The site on this Ferritin/DPS domain-containing protein from Gilsonvirus posed a problem of charge and water. Acidic side chains crowded one stretch of helix, flanked by a loop and a less charged helical surface. Carboxylates are costly to pull out of water, so a nanobody covering them had to offer something in return.

Target sequence: MNANLEEILGGLITASLQTKDFHWNLRGREFLYLHPMLDELYADLNGYADTLAERARAIGQHVTGSVEYSYTSEPIRFDEAVDELSSHLNTNSVHIKNALSQYENDLATQDVLIEIQRGLDKWTWMFNESLS

Starting nanobody: EVQLVESGGGVVQPGGSLRLSCAASGFGSVPPLKSWVRQAPGKGPEWVSRILHKTGTTYYADSVKGRFTISRDNSKNTLYLQMNSLRPEDTALYYCARWHRYAGKPDSSSQGTLVTVSS

In silico complex, binder last:
Amino acid sequence: MNANLEEILGGLITASLQTKDFHWNLRGREFLYLHPMLDELYADLNGYADTLAERARAIGQHVTGSVEYSYTSEPIRFDEAVDELSSHLNTNSVHIKNALSQYENDLATQDVLIEIQRGLDKWTWMFNESLS
Amino acid sequence: EVQLVESGGGVVQPGGSLRLSCAASGFGSVPPLKSWVRQAPGKGPEWVSRILHKTGTTYYADSVKGRFTISRDNSKNTLYLQMNSLRPEDTALYYCARWHRYAGKPDSSSQGTLVTVSS
């Protein structure tokens, strides 16, 4: 697997694990609306990871999805969860942006990356708007 | 590749002060530095402090609240921990983390800085 695609895939998988971790450990008055939204994000992130991994296989690369994640040992506040996920999703979006030029002659792969980037940017925007 | 380098540890008497620094070196997209964690001899990791990237809001473990102050210089991607009124129970290896998920576990690229508080 290309090193940039491996890093992006690992980031998506790690973000999905973190999202589920926060989904389980969220506390506070915003629980009722953030808790179900975290499951929506979880589904989206796994979909992005699957789309990327399948594209890598379609172009003859093997898939490497090894990641390291340690679950938190304490409940997490709304602002902590949103700040962390916003930072994580933005980091993944920037990784994709930096990889796009490597695929300027493979428009199908580039299109997959751009689709994922738009999804990450939308979630990042929504989370950033919820912080005030 | 990103490397985390902690510094500022040392030996200090009870009541003394130290200022820890953690710098990330390397280029590319890296998650912001957000947390300090410590591990006392023979004990498991203990989260110490956290600073939020977007708001700058700070959180502290009860054992250090009022004595420690976390801060960050985003232009240098450097995290600080000002430790005042140090006590013997603050003796530990201190390290920083890029993600909240590392609050109780050191980042694999982190070596930590030792703080010893003794008479």
């Amino acid at each position: 697997m290309n090193a940039n695609l491996e890093e992006i895939l690992g980031g998506l998988i790690t973000a999905s694990l973190q999202t589920k971790d926060f989904h389980w450990n969220l506390r506070g008055r915003e629980f009722l609306y953030l808790h179900p939204m975290l499951d929506e994000l979880y589904a989206d992130l796994n979909g992005y990871a699957d789309t990327l991994a399948e594209r890598a296989r379609a172009i003859g690369q093997h898939v490497t999805g090894s990641v390291e994640y340690s679950y938190t040992s304490e409940p997490i506040r709304f602002d902590e969860a949103v700040d962390e996920l916003s930072s994580h999703l933005n980091t993944n979006s920037v990784h994709i942006k930096n990889a796009l030029s490597q695929y300027e002659n493979d428009l199908a792969t580039q299109d997959v990356l751009i689709e994922i980037q738009r999804g990450l940017d939308k979630w990042t925007w929504m989370f950033n708007e919820s912080l005030s | 590749e990103v490397q985390l380098v902690e510094s500022g540890g040392g030996v200090v008497q009870p009541g003394g002060s130290l200022r820890l620094s953690c710098a990330a070196s390397g280029f590319g997209s890296v998650p912001p530095l957000k947390s300090w964690v410590r591990q006392a001899p023979g004990k498991g990791p203990e989260w110490v402090s956290r600073i939020l990237h977007k708001t700058g809001t700070t959180y502290y473990a009860d054992s250090v609240k009022g004595r420690f102050t976390i801060s960050r210089d985003n232009s240098k991607n450097t995290l600080y921990l000002q430790m005042n009124s140090l006590r013997p129970e603050d003796t530990a290896l201190y390290y920083c983390a890029r993600w909240h998920r590392y609050a109780g576990k050191p980042d694999s690229s982190s070596q930590g800085t030792l703080v010893t508080v003794s008479s």

All structures and binding outcomes described here were computed, and none was measured. Each variant carried several replacements in the nanobody and was compared with the template, the best design up to that point.

## Variant 1

The first variant combined p.Pro32Asn, p.Leu52Tyr and p.His100Asn. Pro32 had rested on target Ser87, Leu52 had covered target Asp79, Glu80 and Asp83, and the His100 backbone had hydrogen-bonded to target Glu84.

Binding was predicted to weaken greatly. No reliable pose emerged, so crowding by the larger tyrosine was only a possible cause.

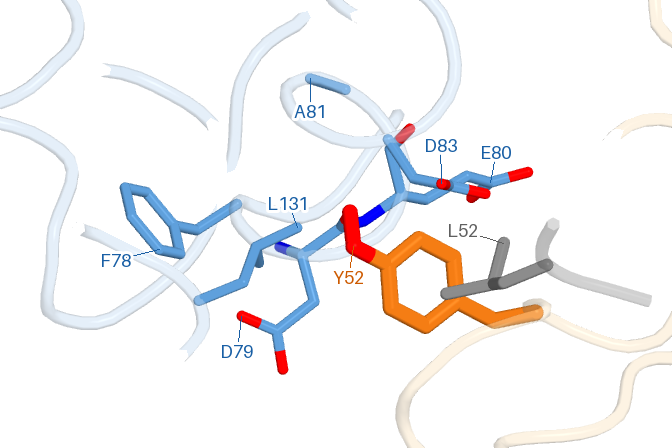
The p.Leu52Tyr replacement, with the old side chain gray, the new one orange and target residues, including Asp79, Glu80 and Asp83, blue. In every panel, a dashed line is a polar contact in that particular model; some don't hold up in repeat predictions, and the text doesn't count them.

## Variant 2

Next came p.Lys34Asn, p.Leu52Lys and p.Tyr59Asn. Lys34 had formed salt bridges with target Asp83 and Glu84. Leu52 had covered the acidic patch, while Tyr59 had lain against target Arg77, Asp79 and Glu80, hydrogen-bonding to Asp79.

The set was predicted to weaken binding severely, leaving the nanobody's placement uncertain. A new positive charge at 52 apparently could not offset the lost charge pairing and packing.

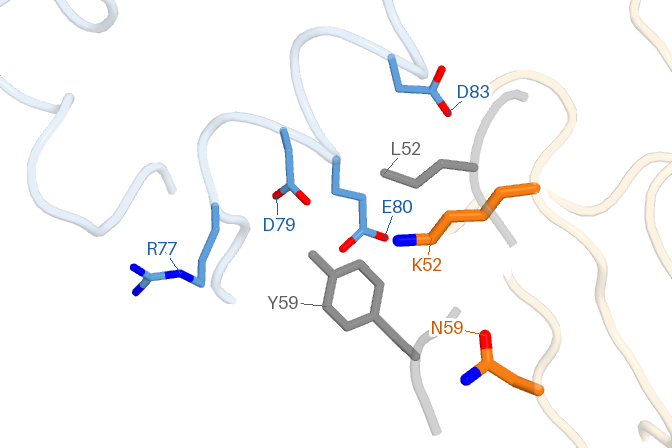
Replacements p.Leu52Lys and p.Tyr59Asn beside target Arg77, Asp79, Glu80 and Asp83.

## Variant 3

The milder p.Leu52Val and p.Tyr59His altered two residues that both touched target Asp79 and Glu80.

Predicted binding was far weaker, with no dependable pose. The smaller side chains may have covered the patch too poorly.

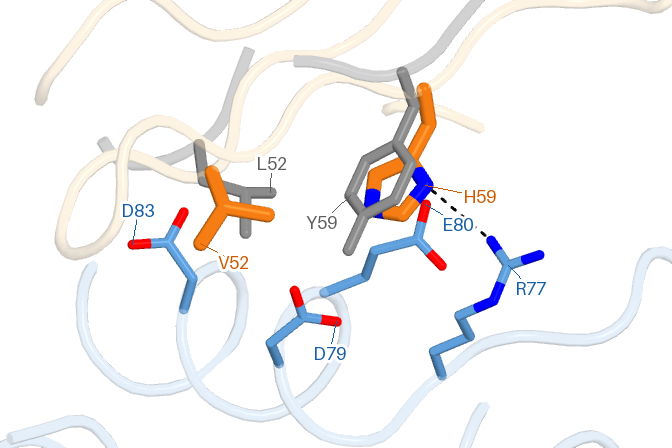
Replacements p.Tyr59His and p.Leu52Val near target Arg77, Asp79, Glu80 and Asp83.

## Variant 4

This variant carried p.Arg50Ala, p.His53Arg and p.Arg101Ile. Arg50 had paired with target Glu80, the His53 backbone had bonded to target Asp83, and Arg101 had lacked a steady partner.

Together they were predicted to weaken binding sharply. New contacts could not be assigned, but a net loss of positive charge plausibly suited this acidic surface badly.

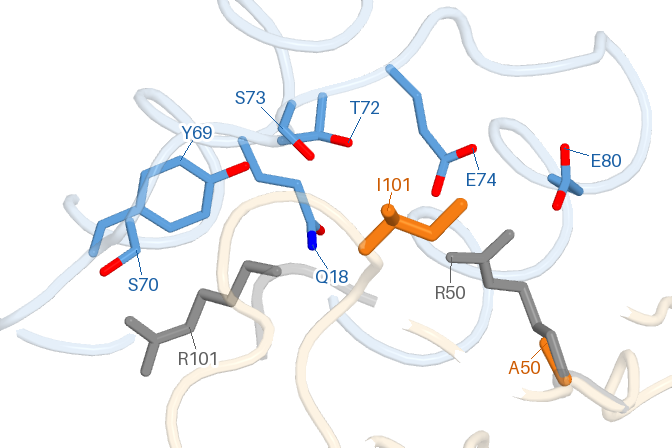
Replacements p.Arg101Ile and p.Arg50Ala, overlaid on the template's pose, with target Thr72, Glu74 and Glu80.

## Variant 5

With p.Tyr59Arg and p.His100Arg, arginines replaced the ring lying on target Arg77, Asp79 and Glu80 and the residue whose backbone held target Glu84.

A large weakening of binding was predicted, without a trustworthy pose. Extra positive charge was evidently insufficient, and target Arg77 may have repelled the arginine at 59.

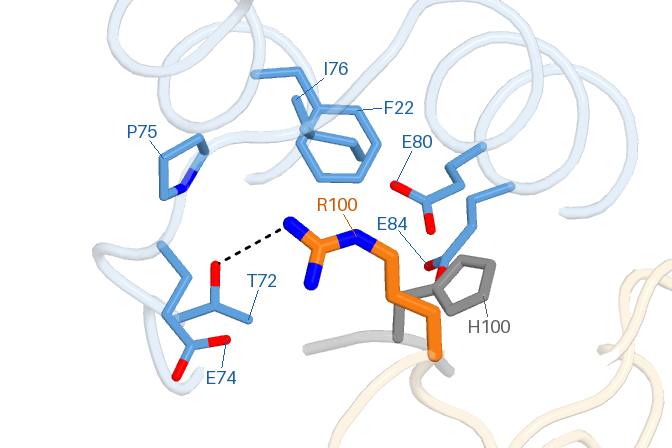
Replacement p.His100Arg among target Glu74, Ile76, Glu80 and Glu84.

## Variant 6

Here p.Ser29Trp joined p.Tyr59Gln and p.His100Arg. Ser29 had touched target Val94 and bonded through its backbone to target His95; Tyr59 and His100 had engaged the acidic patch.

This combination was also predicted to weaken binding greatly, and its pose was unresolved. Every variant lacking Tyr59 had fared badly, suggesting that its ring mattered, although it was never replaced alone.

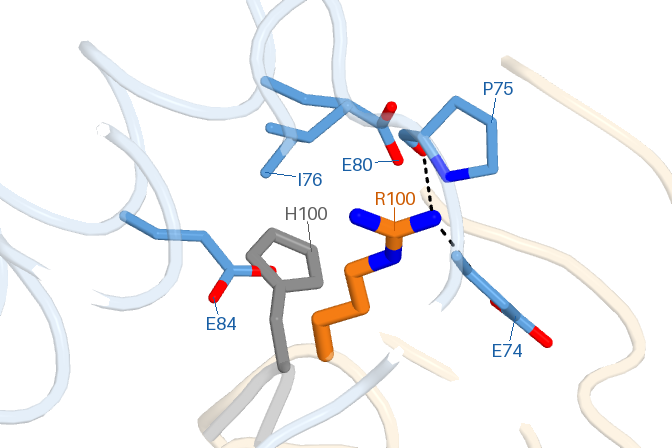
Replacement p.His100Arg near target Glu74, Pro75, Glu80 and Glu84.

## Variant 7

The replacements were p.Ser29Phe, p.Val30Ser and p.His100Leu. Ser29 had contacted target Val94 and His95, Val30 had grazed target Thr91, and His100 had made its backbone bond to target Glu84.

This variant was predicted to strengthen binding and became the template.

Phe29 settled on target Thr91 and Val94, while Ser30 found no steady partner. Leu100 kept the backbone bond and added packing against target Glu80, Asp83 and Glu84. Elsewhere, Ala103 reached target Ser70 and Pro32 left target Ser87. Added nonpolar contact probably helped, since even acidic side chains have carbon stems to lean on, but no single replacement could be credited.

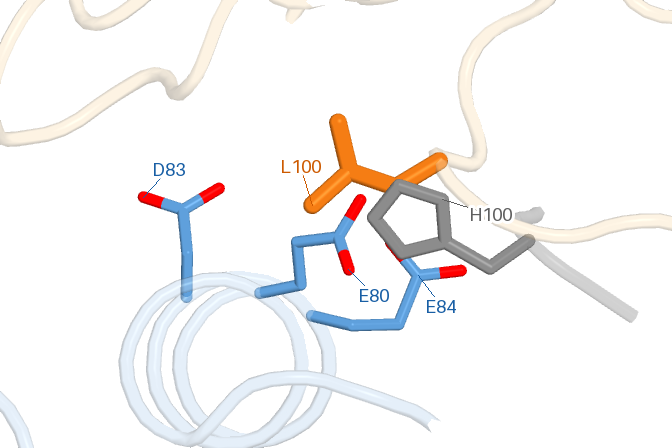
Replacement p.His100Leu with target Glu80, Asp83 and Glu84.

## Variant 8

Two side chains grew through p.Phe29Trp and p.Ala103Leu. Phe29 had covered target Thr91 and Val94, and Ala103 had touched target Ser70.

The pair was predicted to strengthen binding greatly, and both were carried into the new template.

Trp29 kept the same partners. Leu103 lay against target Thr72 and formed a backbone-to-backbone hydrogen bond with target Ser70. Nanobody Arg101 gained a similar bond with target Thr72, and both it and nanobody Trp99 now met target Tyr71, although Tyr59 stopped packing against target Asp79. Closer pairing with the target loop and a broader ring at 29 may both have contributed.

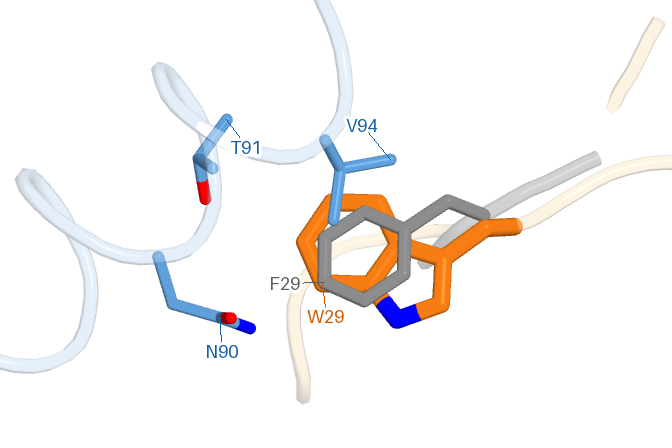
Replacement p.Phe29Trp beside target Asn90, Thr91 and Val94.

## Variant 9

This variant introduced p.Pro31Ser, p.Lys54His and p.Leu100Val. Pro31 had brushed target Thr91, Lys54 had touched target Leu131 and bonded through its backbone to target Asp83, and Leu100 had leaned on target Glu80 and Glu84.

Binding was predicted to weaken markedly.

Those contacts survived, and His54 added hydrogen bonds to target Asp83 and Asn128. However, Trp29 lost target Val94, and Trp99 lost target Tyr71 and Ser87. The lost packing, perhaps with the lost lysine charge, seemingly outweighed the new bonds.

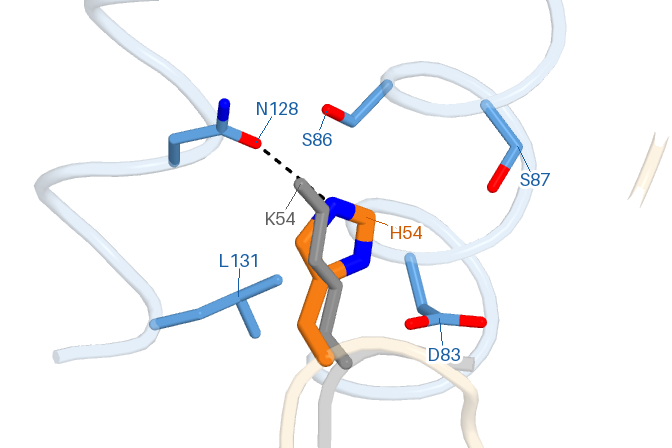
Replacement p.Lys54His with target Asp83, Asn128 and Leu131.

## Variant 10

In p.Pro31Tyr and p.Arg50Asn, the outgoing proline had skimmed target Thr91, and the arginine had formed a salt bridge, in this template with target Glu74.

The prediction was for much weaker binding.

Tyr31 lay against target Glu84, Ser87 and His88 and hydrogen-bonded to Glu84, while Asn50 bonded to target Glu80. But the nanobody moved, separating Trp29 from target Val94 and Trp99 from target Tyr71 and Glu84. The local gains probably came at the expense of the overall fit.

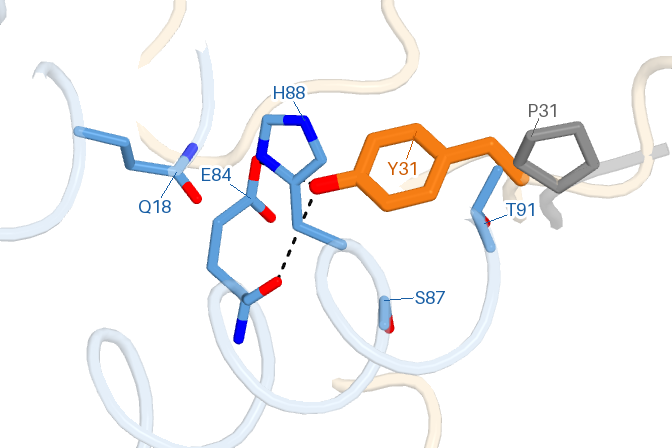
Replacement p.Pro31Tyr near target Glu84, Ser87, His88 and Thr91.

## Variant 11

Earlier residues returned with p.Trp29Phe and p.Leu100His. Trp29 had covered target Thr91 and Val94, and Leu100 target Glu80 and Glu84.

Reverting both was predicted to weaken binding substantially.

Phe29 retained its partners, but His100 kept only the backbone bond to target Glu84. Arg50 switched from target Glu74 to Glu84, and Trp99 and Arg101 lost target Tyr71 despite gaining other contacts. Leucine may therefore have helped position its neighbours against the target loop.

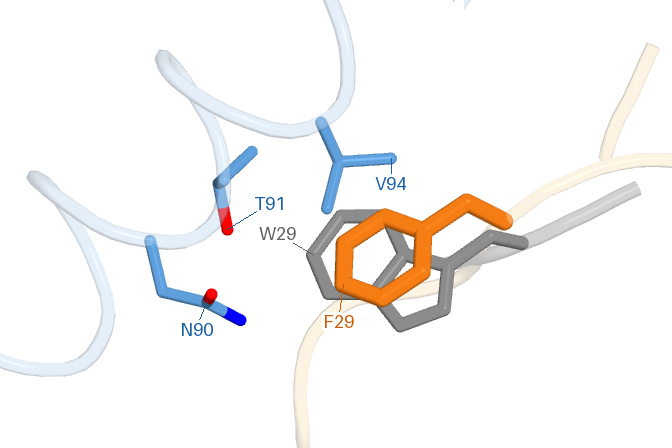
Replacement p.Trp29Phe beside target Asn90, Thr91 and Val94.

## Variant 12

The next pair was p.Pro32Tyr and p.Lys34Met. Pro32 had no lasting contact in this template, whereas Lys34 had bridged target Asp83 and Glu84 and hydrogen-bonded to target Ser87.

Modelled binding weakened steeply.

In a shifted pose, Tyr32 met target Ser86, Ser87, Asn90 and Asn128, but Met34 held nothing steadily and Trp29 left target Thr91 and Val94. Methionine has roughly lysine's reach without its charge, so the missing salt bridges were a likely cause, alongside the tyrosine's bulk.

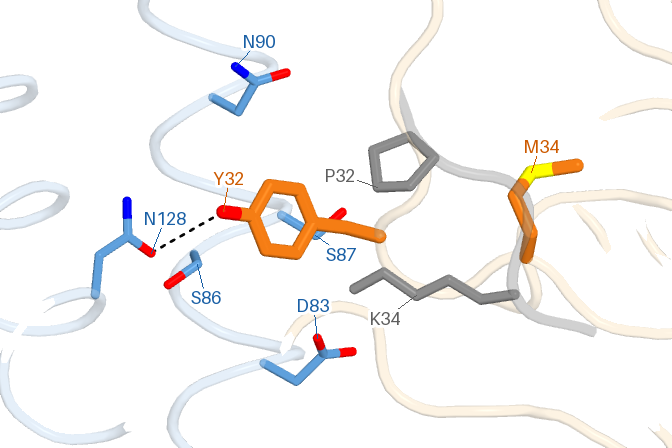
Replacements p.Pro32Tyr and p.Lys34Met, with the template overlaid on the new pose, near target Asp83, Ser87 and Asn128.

## Variant 13

Serines entered through p.Pro31Ser and p.Arg101Ser. Pro31 had only grazed target Thr91. Arg101 had stretched along target Tyr71, Thr72, Glu74 and Ile76, hydrogen-bonding to that loop's backbone and pairing with target Glu80.

These replacements were predicted to weaken binding by a wide margin.

Ser31 kept the glancing contact, Ser101 had no stable partner, and the pose moved. Losing arginine's reach and charge was the likeliest explanation, though p.Pro31Ser, shared with variant 9, could have contributed.

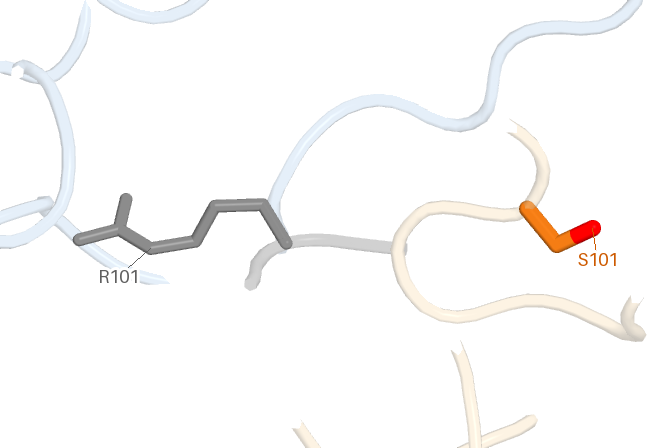
Replacement p.Arg101Ser, with the template overlaid on the new pose and no target residue near enough to draw.

## Variant 14

This variant joined p.His53Leu, p.Thr57Asn and p.Leu100Asn. His53 had bonded through its backbone to target Asp83, Thr57 had scarcely reached target Asp79, and Leu100 had rested on target Glu80 and Glu84.

Far weaker binding was predicted. A polar residue at 100 may have spoiled the packing, but without a credible pose the contacts offered no explanation.

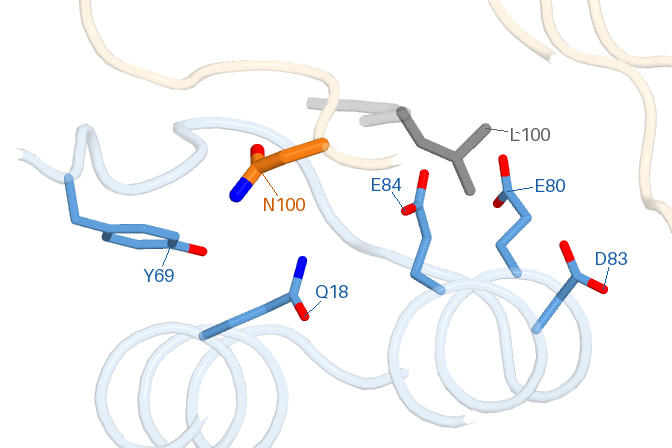
Replacement p.Leu100Asn with target Glu80, Asp83 and Glu84.

## Variant 15

The replacements p.Arg50His, p.Leu100Asn and p.Arg101Ser changed, respectively, the partner of target Glu74, the leucine on target Glu80 and Glu84, and the arginine lining the target loop.

They were predicted to weaken binding heavily, and the nanobody could not be placed reliably. Removing two positive charges and a nonpolar contact together probably cost too much.

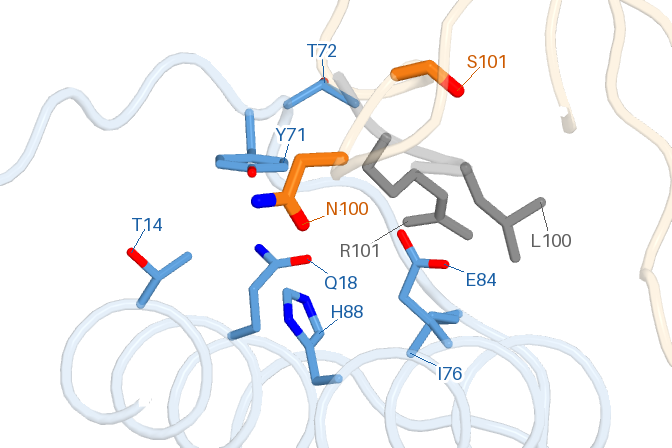
Replacements p.Arg101Ser and p.Leu100Asn, overlaid on the template's pose, near target Tyr71, Thr72, Ile76 and Glu84.

## What the predictions favored

Variant 8 was the best design, with a confidently modelled interface and far stronger predicted binding than the start. It carried p.Ser29Trp, p.Val30Ser, p.His100Leu and p.Ala103Leu.

Final nanobody: EVQLVESGGGVVQPGGSLRLSCAASGFGWSPPLKSWVRQAPGKGPEWVSRILHKTGTTYYADSVKGRFTISRDNSKNTLYLQMNSLRPEDTALYYCARWLRYLGKPDSSSQGTLVTVSS

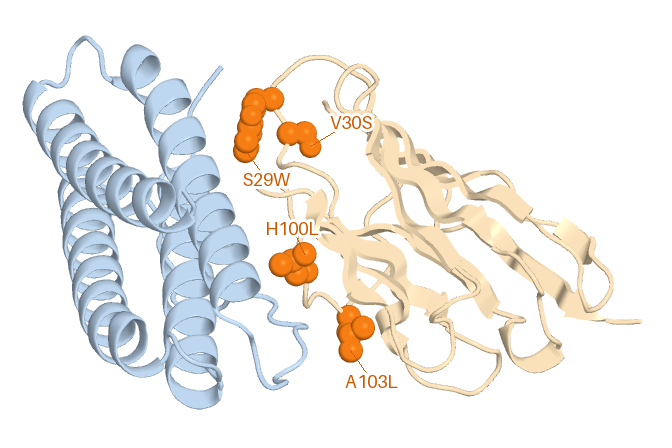
The final complex, with the target pale blue, the nanobody pale orange and side chains that differ from the start as orange spheres.

The predictions favored well-placed positive charge: Lys34 against target Asp83 and Glu84, Arg50 against target Glu74, and Arg101 against target Glu80. Around these they favored aromatic or nonpolar cover, with Leu52, Tyr59 and Leu100 over the acidic helix, Trp29 on target Thr91 and Val94, and Trp99 reaching target Tyr71 and His88. Nanobody Arg101, Leu103 and Gly104 completed the interface through backbone bonds to target Thr72 and Ser70.

They disfavored removing those charges, shrinking the covering side chains or making them more polar, and adding arginine at 59 or 100. Tyrosine at 31 or 32 brought new contacts but accompanied a displaced pose. Because replacements always came in groups, these preferences remained inferences for any single position.